Side-chain swaps in a minibinder against riboflavin synthase

The target is bacterial riboflavin synthase: MFTGIVEEVGTLVVREDQDDAARLEIRARRVLEGVALGDSIAVDGVCLTVTEIGDGVWSTDVMAETLRRSSLGKAEAGNPVNLERAVTAHTRLGGHLVQGHVDGVGTVLSRMPSTHWEVVRIGLPPELTRYVVEKGSIAVDGVSLTVSAVSAVDVPGPWFEVSLIPTTLRETTLGGRAPGEPVNLEVDVIAKYVERLLGGSSVSEPASSRGDRARIGTKPTSASEEDS

The starting binder is: RHRSSSVLKLVKVHGISVSLSALVDDDGNQYFLLLFFDDDNDFDEAVLLEFEGNGTADVEADDDGYVYVYYTNDDDDVEVVIPLPPRRR

Computed backbone of the complex, before any changes:
């Protein structure tokens, strides 16, 4: 699990394509402190496993499915990447829950600088629109962001906007994303859960042993589904 | 349906990640949501908890295979014990 608080910007230094995978070597510093083989590091919001550790470089294998479903499919040597280590113990979250499982790829549509932030508009895959709401959370290239605006329902070419503060612009790859460039999107897992359990469809009941403590896939008597 | 959510805490035990979130629905009703994720960070199980009043909650996990939710309001302290889900393999 991740928080969407990027710890550093690393560099992709080697990409070795294989039949149905790619091996990546990534230069990093902070995220390698105390790292072990088998640890998870998010790369632009993609949860990857450490397979080798060298002098200032770590390696990982990326499967074809992940290459197809994320911006890593087009990543090249020299590209900067956002890095975050997986959480190791109980923690307070500075962002939101980030699984490191990319839901889709968005495209930067525009950037509008202002005095103290930039408004970035991002094209949103149609299948993700129902999970993205104003004031909700989204991960963009592994960066936890608040949605400041979203396109109207059923428009062609749906989009959302985020406001990037100076820290985010300086300390993540998002400061350098140009219009037309892809970004990895992960919608808020709480929004997915609410949609699956409360949005008029039942999901499988978890293994629960109690009468009065949990309702899963239920429609709580006080909740409304149709407004979201 | 909830209109706001806030992740309060994330704990990891025996390769399972457990998040505790507070939810408030459109009517102002408070819920606490546990999400369980396996060692691949895939969603495993959810537990939705309701308590009397408007209080606060915390979560702890021990090596004993259980998750402990502590709820506190002006009148009560409540402990709920939830077994860790079995591995999904």

Every structure and change in binding described here is a prediction, not a measurement.

For the E45->I variant, the predicted strength of binding shrinks. The binder's E45, on strand 4, has no lasting contact with the target, yet with isoleucine there the binder cannot be placed reliably. The contacts do not explain the loss, and the starting design remains the incumbent, the best so far.

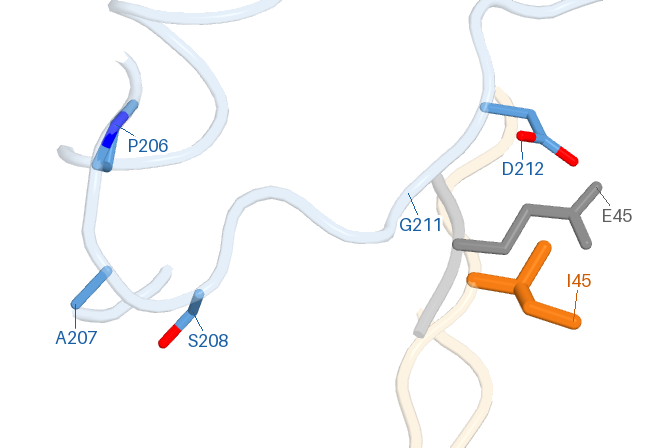
E45->I near target P206, A207 and D212, with the old side chain gray, the new one orange and target residues blue. The close-ups each come from a single predicted structure, whose polar contacts are dashed; the discussion ignores those that don't recur across predictions.

With V47->I included, the binder is expected to track the incumbent closely. This strand 4 residue grazes target I216 as valine and target R215 as isoleucine. The pose shifts and binder L23 meets target V194, but without a net benefit, so the swap is dropped.

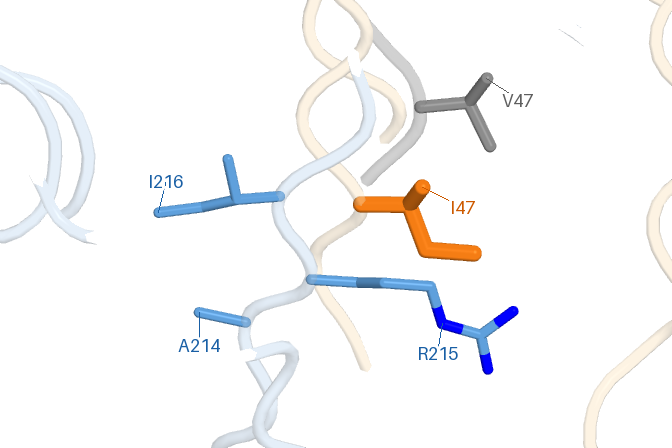
V47->I with target A214, R215 and I216.

The model says L35->N with L48->Y greatly weakens the interface. In the incumbent, L35 on strand 3 lightly touches target L97, V189 and I190, while L48 on strand 4 shares a backbone hydrogen bond with target R215. The variant has no dependable pose. A polar amide may be unwelcome among those nonpolar residues, or tyrosine may be too bulky, but the two effects cannot be separated.

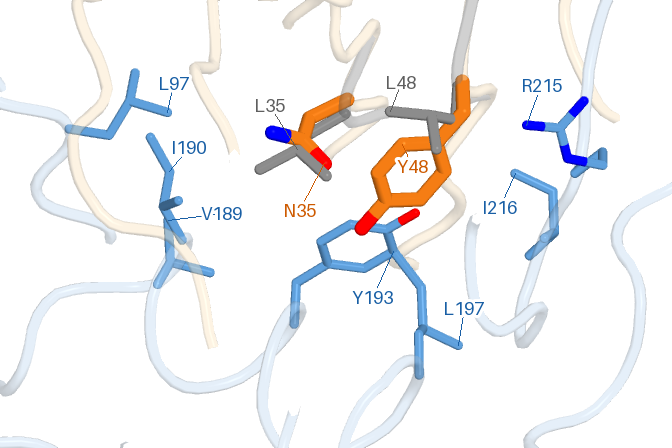
L35->N and L48->Y laid onto the incumbent's pose, with target L97, V189, I190 and R215.

Predicted affinity for R1->Q with E50->Q is compromised. Both are binder loop residues: R1 brushes target L198 and G199, and E50 has no consistent partner. With both charges replaced by neutral amides, the binder's placement becomes uncertain. Such sparse contacts do not reveal which swap matters.

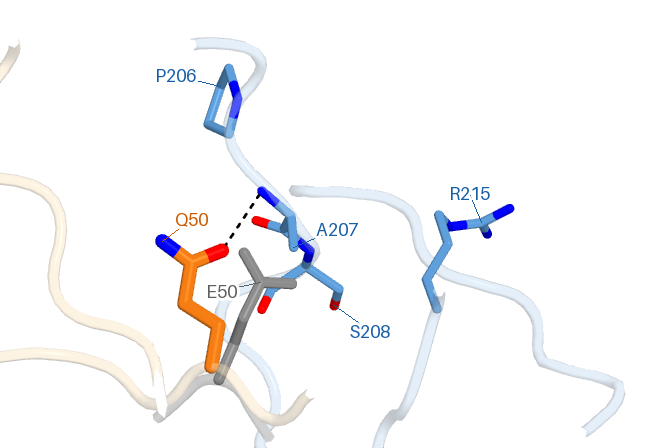
E50->Q with target P206, A207, S208 and R215.

Against the target, D25->K makes for a far worse predicted binder. D25, on binder strand 2, makes no sustained target contact, and the lysine variant finds no convincing pose. Reversing the charge might disturb the binder's fold or longer-range electrostatics, though the contacts offer no explanation.

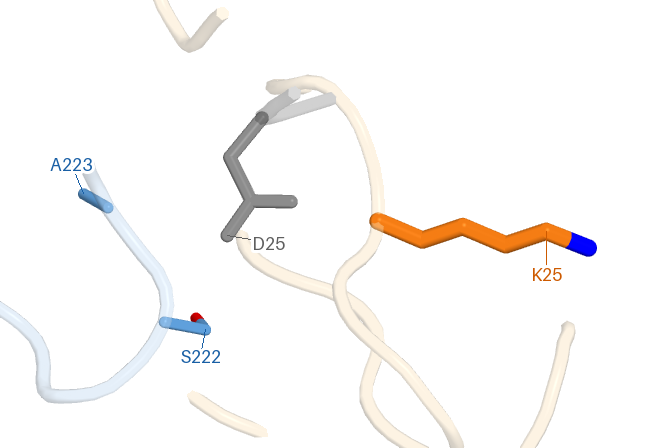
D25->K laid onto the incumbent's pose, with target S222 and A223.

For the L48->D variant, the computed strength of binding persists. The pose shifts, and binder position 48 exchanges its backbone hydrogen bond with target R215 for a hydrogen bond to target Y193. One polar contact may simply compensate for the other. The incumbent stays.

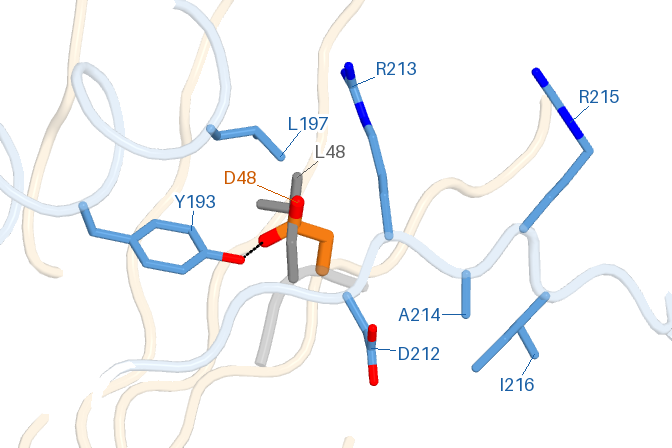
L48->D with target Y193, L197 and R215.

As long as L10->M is included, the binder is predicted to underperform the incumbent. L10, on binder strand 1, rests against target M1 and V87 and pairs its backbone with that of target T91. Methionine leaves no reliable pose. It is also hydrophobic, so the loss may reflect a preference for leucine's branched, less flexible shape.

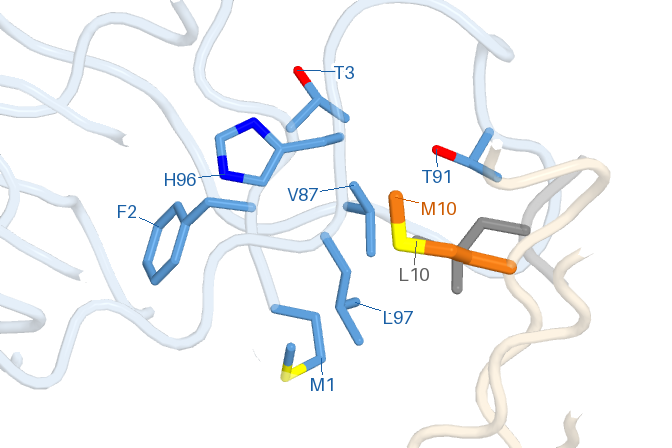
L10->M with target M1, V87 and T91.

The model says F43->V with L49->D weakens the interface severely. Beforehand, the binder's loop residue F43 only skims target Q99, and its L49 on strand 4 holds no steady contact. Afterward the complex is too uncertain to read. Aspartate is generally a poor strand former, but this pair alone cannot assign the damage.

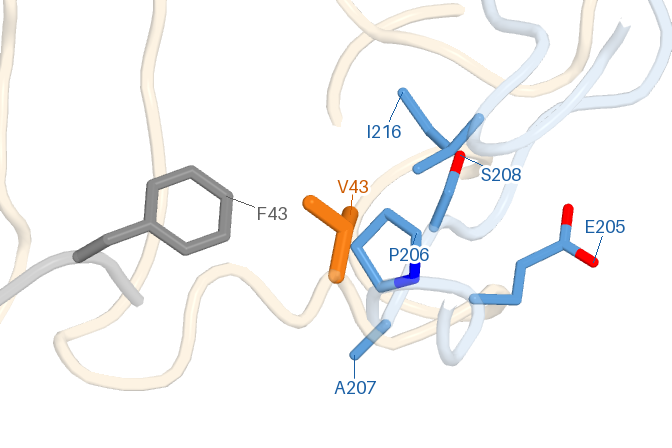
F43->V laid onto the incumbent's pose, with target E205, P206 and I216.

Predicted affinity for F43->V alone is improved. Where phenylalanine skimmed target Q99, valine packs against target Y193. The pose shifts, bringing binder L23, L35 and L48 onto target V194, V189 and L197 respectively, while binder L10 loses its packing with target V87 and its backbone bond with target T91. The smaller side chain plausibly lets the binder's sheet settle against the hydrophobic face of the target helix. This variant becomes the incumbent, and it points to L49->D as the harmful half of the previous pair.

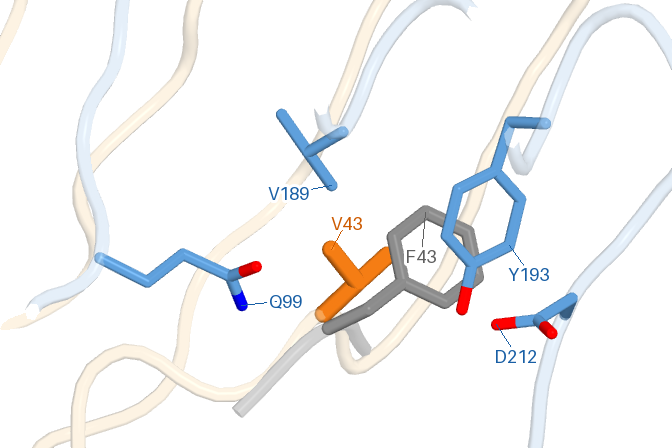
F43->V with target Q99, V189 and Y193.

Against the target, D44->L makes for a better binder in the model. D44, on binder strand 4, has no stable contact, and leucine only just reaches target G211 as the pose shifts. So faint a touch hardly explains the gain; leucine may suit the strand better, or shedding a charge may help. The swap joins F43->V in the incumbent.

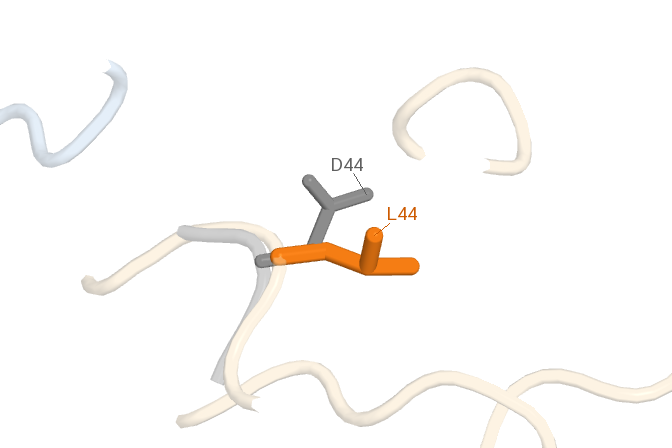
D44->L, with no target residue close enough to be drawn.

For the V43->I variant, the predicted strength of binding falls. The binder's isoleucine keeps valine's contact with target Y193 and adds target V189, with a shift in pose. An extra contact need not help: since valine also beats phenylalanine, this position seems to suit a compact side chain. V43 stays.

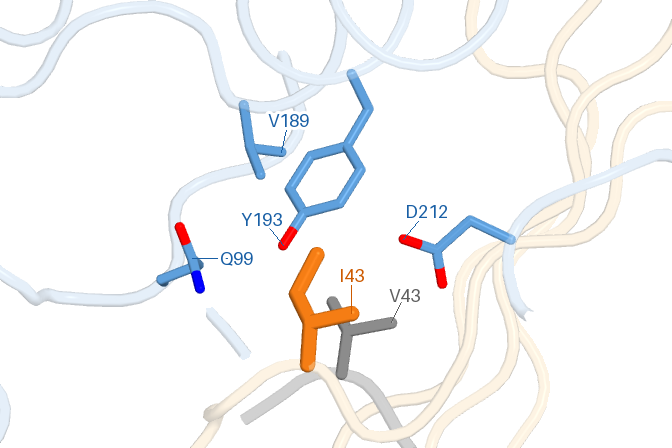
V43->I with target Q99, V189 and Y193.

With I82->Y included, the binder is expected to stay level with the incumbent. I82, on binder strand 7, grazes target R215, whereas tyrosine finds no regular partner in the shifted pose. That marginal contact apparently contributes little, and the swap is not kept.

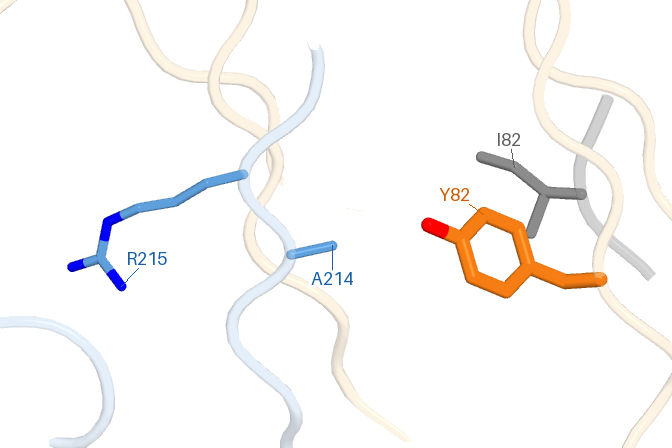
I82->Y with target A214 and R215.

The model says V81->F leaves the interface about as strong as before. V81, also on binder strand 7, has no lasting contact, but phenylalanine lies against target R215 and shares a backbone hydrogen bond with it. In the new pose, binder D62 forms a salt bridge with target K219, binder Y68 packs against the same lysine, and binder E79 pairs its backbone with target G217. Holding a flexible stretch of the target in place may cost as much as these contacts return. The incumbent stands.

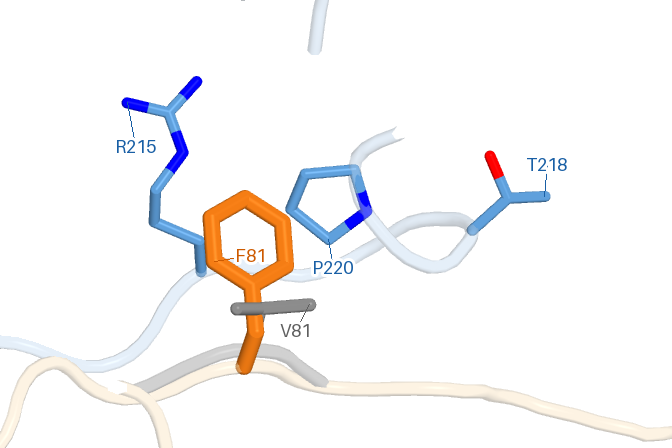
V81->F with target R215, T218 and P220, the old binder laid onto the new pose.

Computed affinity for Y31->W is essentially unaltered. At this binder strand 3 position, either ring sits against target L198. The larger one appears to add nothing useful against a single leucine, so tyrosine is retained.

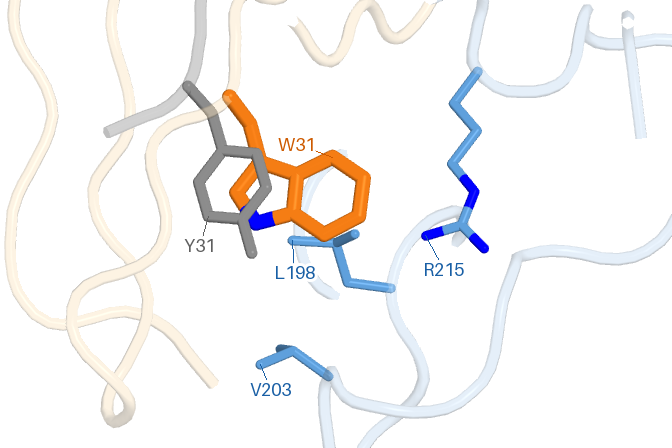
Y31->W with target L198, V203 and R215.

Against the target, R3->Y with Y31->M makes for a better predicted binder. R3, on binder strand 1, has no steady partner, while tyrosine there covers target V194 and L198 in a shifted pose. Binder M31 preserves the contact with target L198. An aromatic ring should suit this nonpolar helix surface better than a charged arginine, but neither swap is tested alone, so the credit belongs to the pair. Both enter the incumbent.

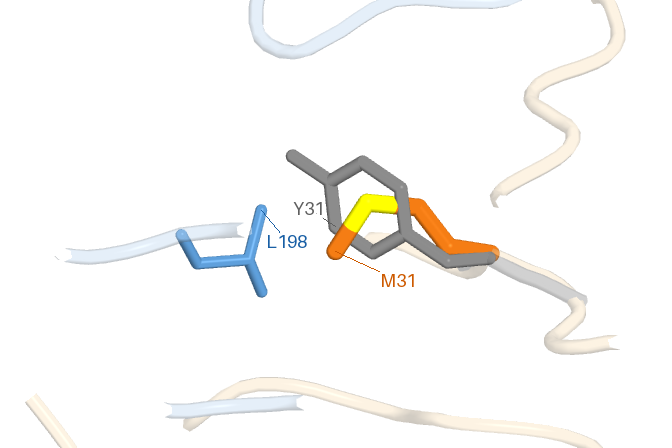
Y31->M with target L198, the old binder laid onto the new pose.

For the variant combining K12->G and D77->N, the modelled strength of binding holds. Glycine removes the packing of binder K12, on strand 1, against target A89, while binder position 77 on strand 7 has no persistent contact in either form. The lysine contact looks dispensable, unless the swaps offset each other. Neither is carried forward.

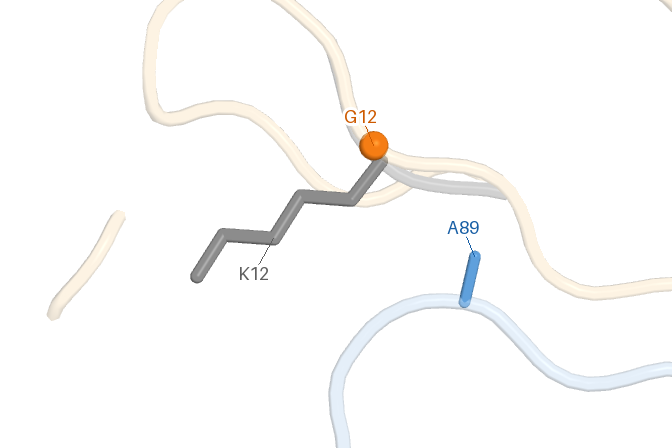
K12->G with target A89.

As long as V7->L is included, the binder is expected to trail the incumbent. V7, on binder strand 1, nestles against both target L93 and L97, whereas leucine keeps only L93. Valine's short, beta-branched side chain probably fits this pair better, and it also tends to favor strands. V7 stays.

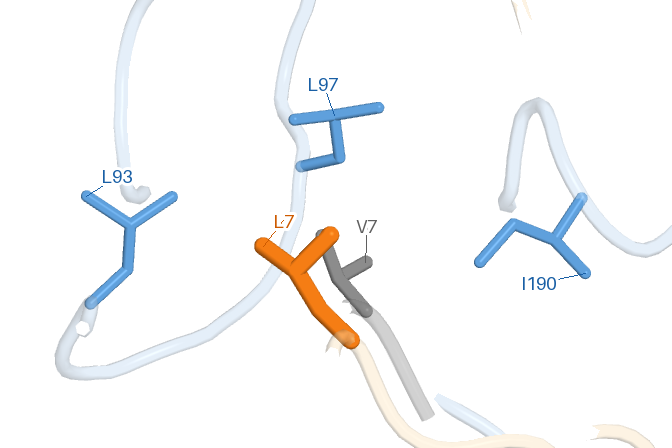
V7->L with target L93, L97 and I190.

The best design of the series carries R3->Y, Y31->M, F43->V and D44->L, has a confidently modelled interface, and is predicted to bind far better than the start: RHYSSSVLKLVKVHGISVSLSALVDDDGNQMFLLLFFDDDNDVLEAVLLEFEGNGTADVEADDDGYVYVYYTNDDDDVEVVIPLPPRRR

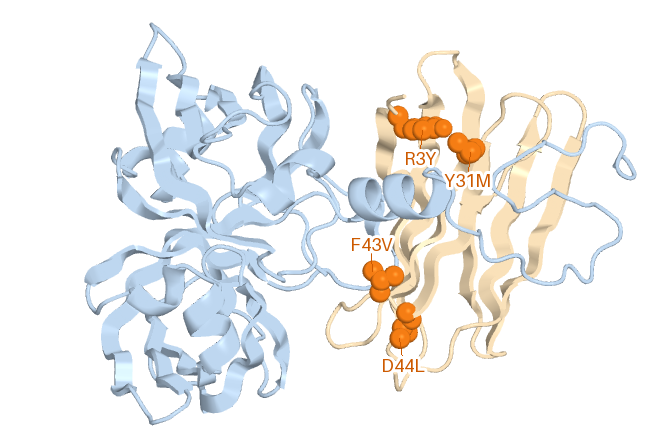
The final complex, with the target pale blue, the binder pale orange and the side chains that differ from the start as orange spheres.

The predictions favor a binder that lays a hydrophobic sheet along the target helix from V189 to L198. Binder Y3, L23, M31 and L48 cover target V194 and L198 between them, binder S5 and L33 meet target I190, and binder L35, V43 and A46 gather around target Y193. Binder position 43 does best with compact valine, while position 31 accommodates several large, mostly nonpolar side chains.

Beside the helix, binder V7 fits target L93 and L97, binder L10 rests on target T91, and binder F37 lies against target M1 and Q99. A polar binder loop supplies hydrogen bonds, from N41 to target M1 and Q99 and from D40 and D42 to target H101, although no variant tests those three positions.

The predictions discourage larger side chains at binder positions 7 and 43, and gain nothing from extra contacts with target R215 to K219. They also depend on binder residues with little direct contact, preferring leucine to aspartate at 44 and apparently at 49. In the starting design, they disfavor methionine at 10, isoleucine at 45 and especially lysine at 25.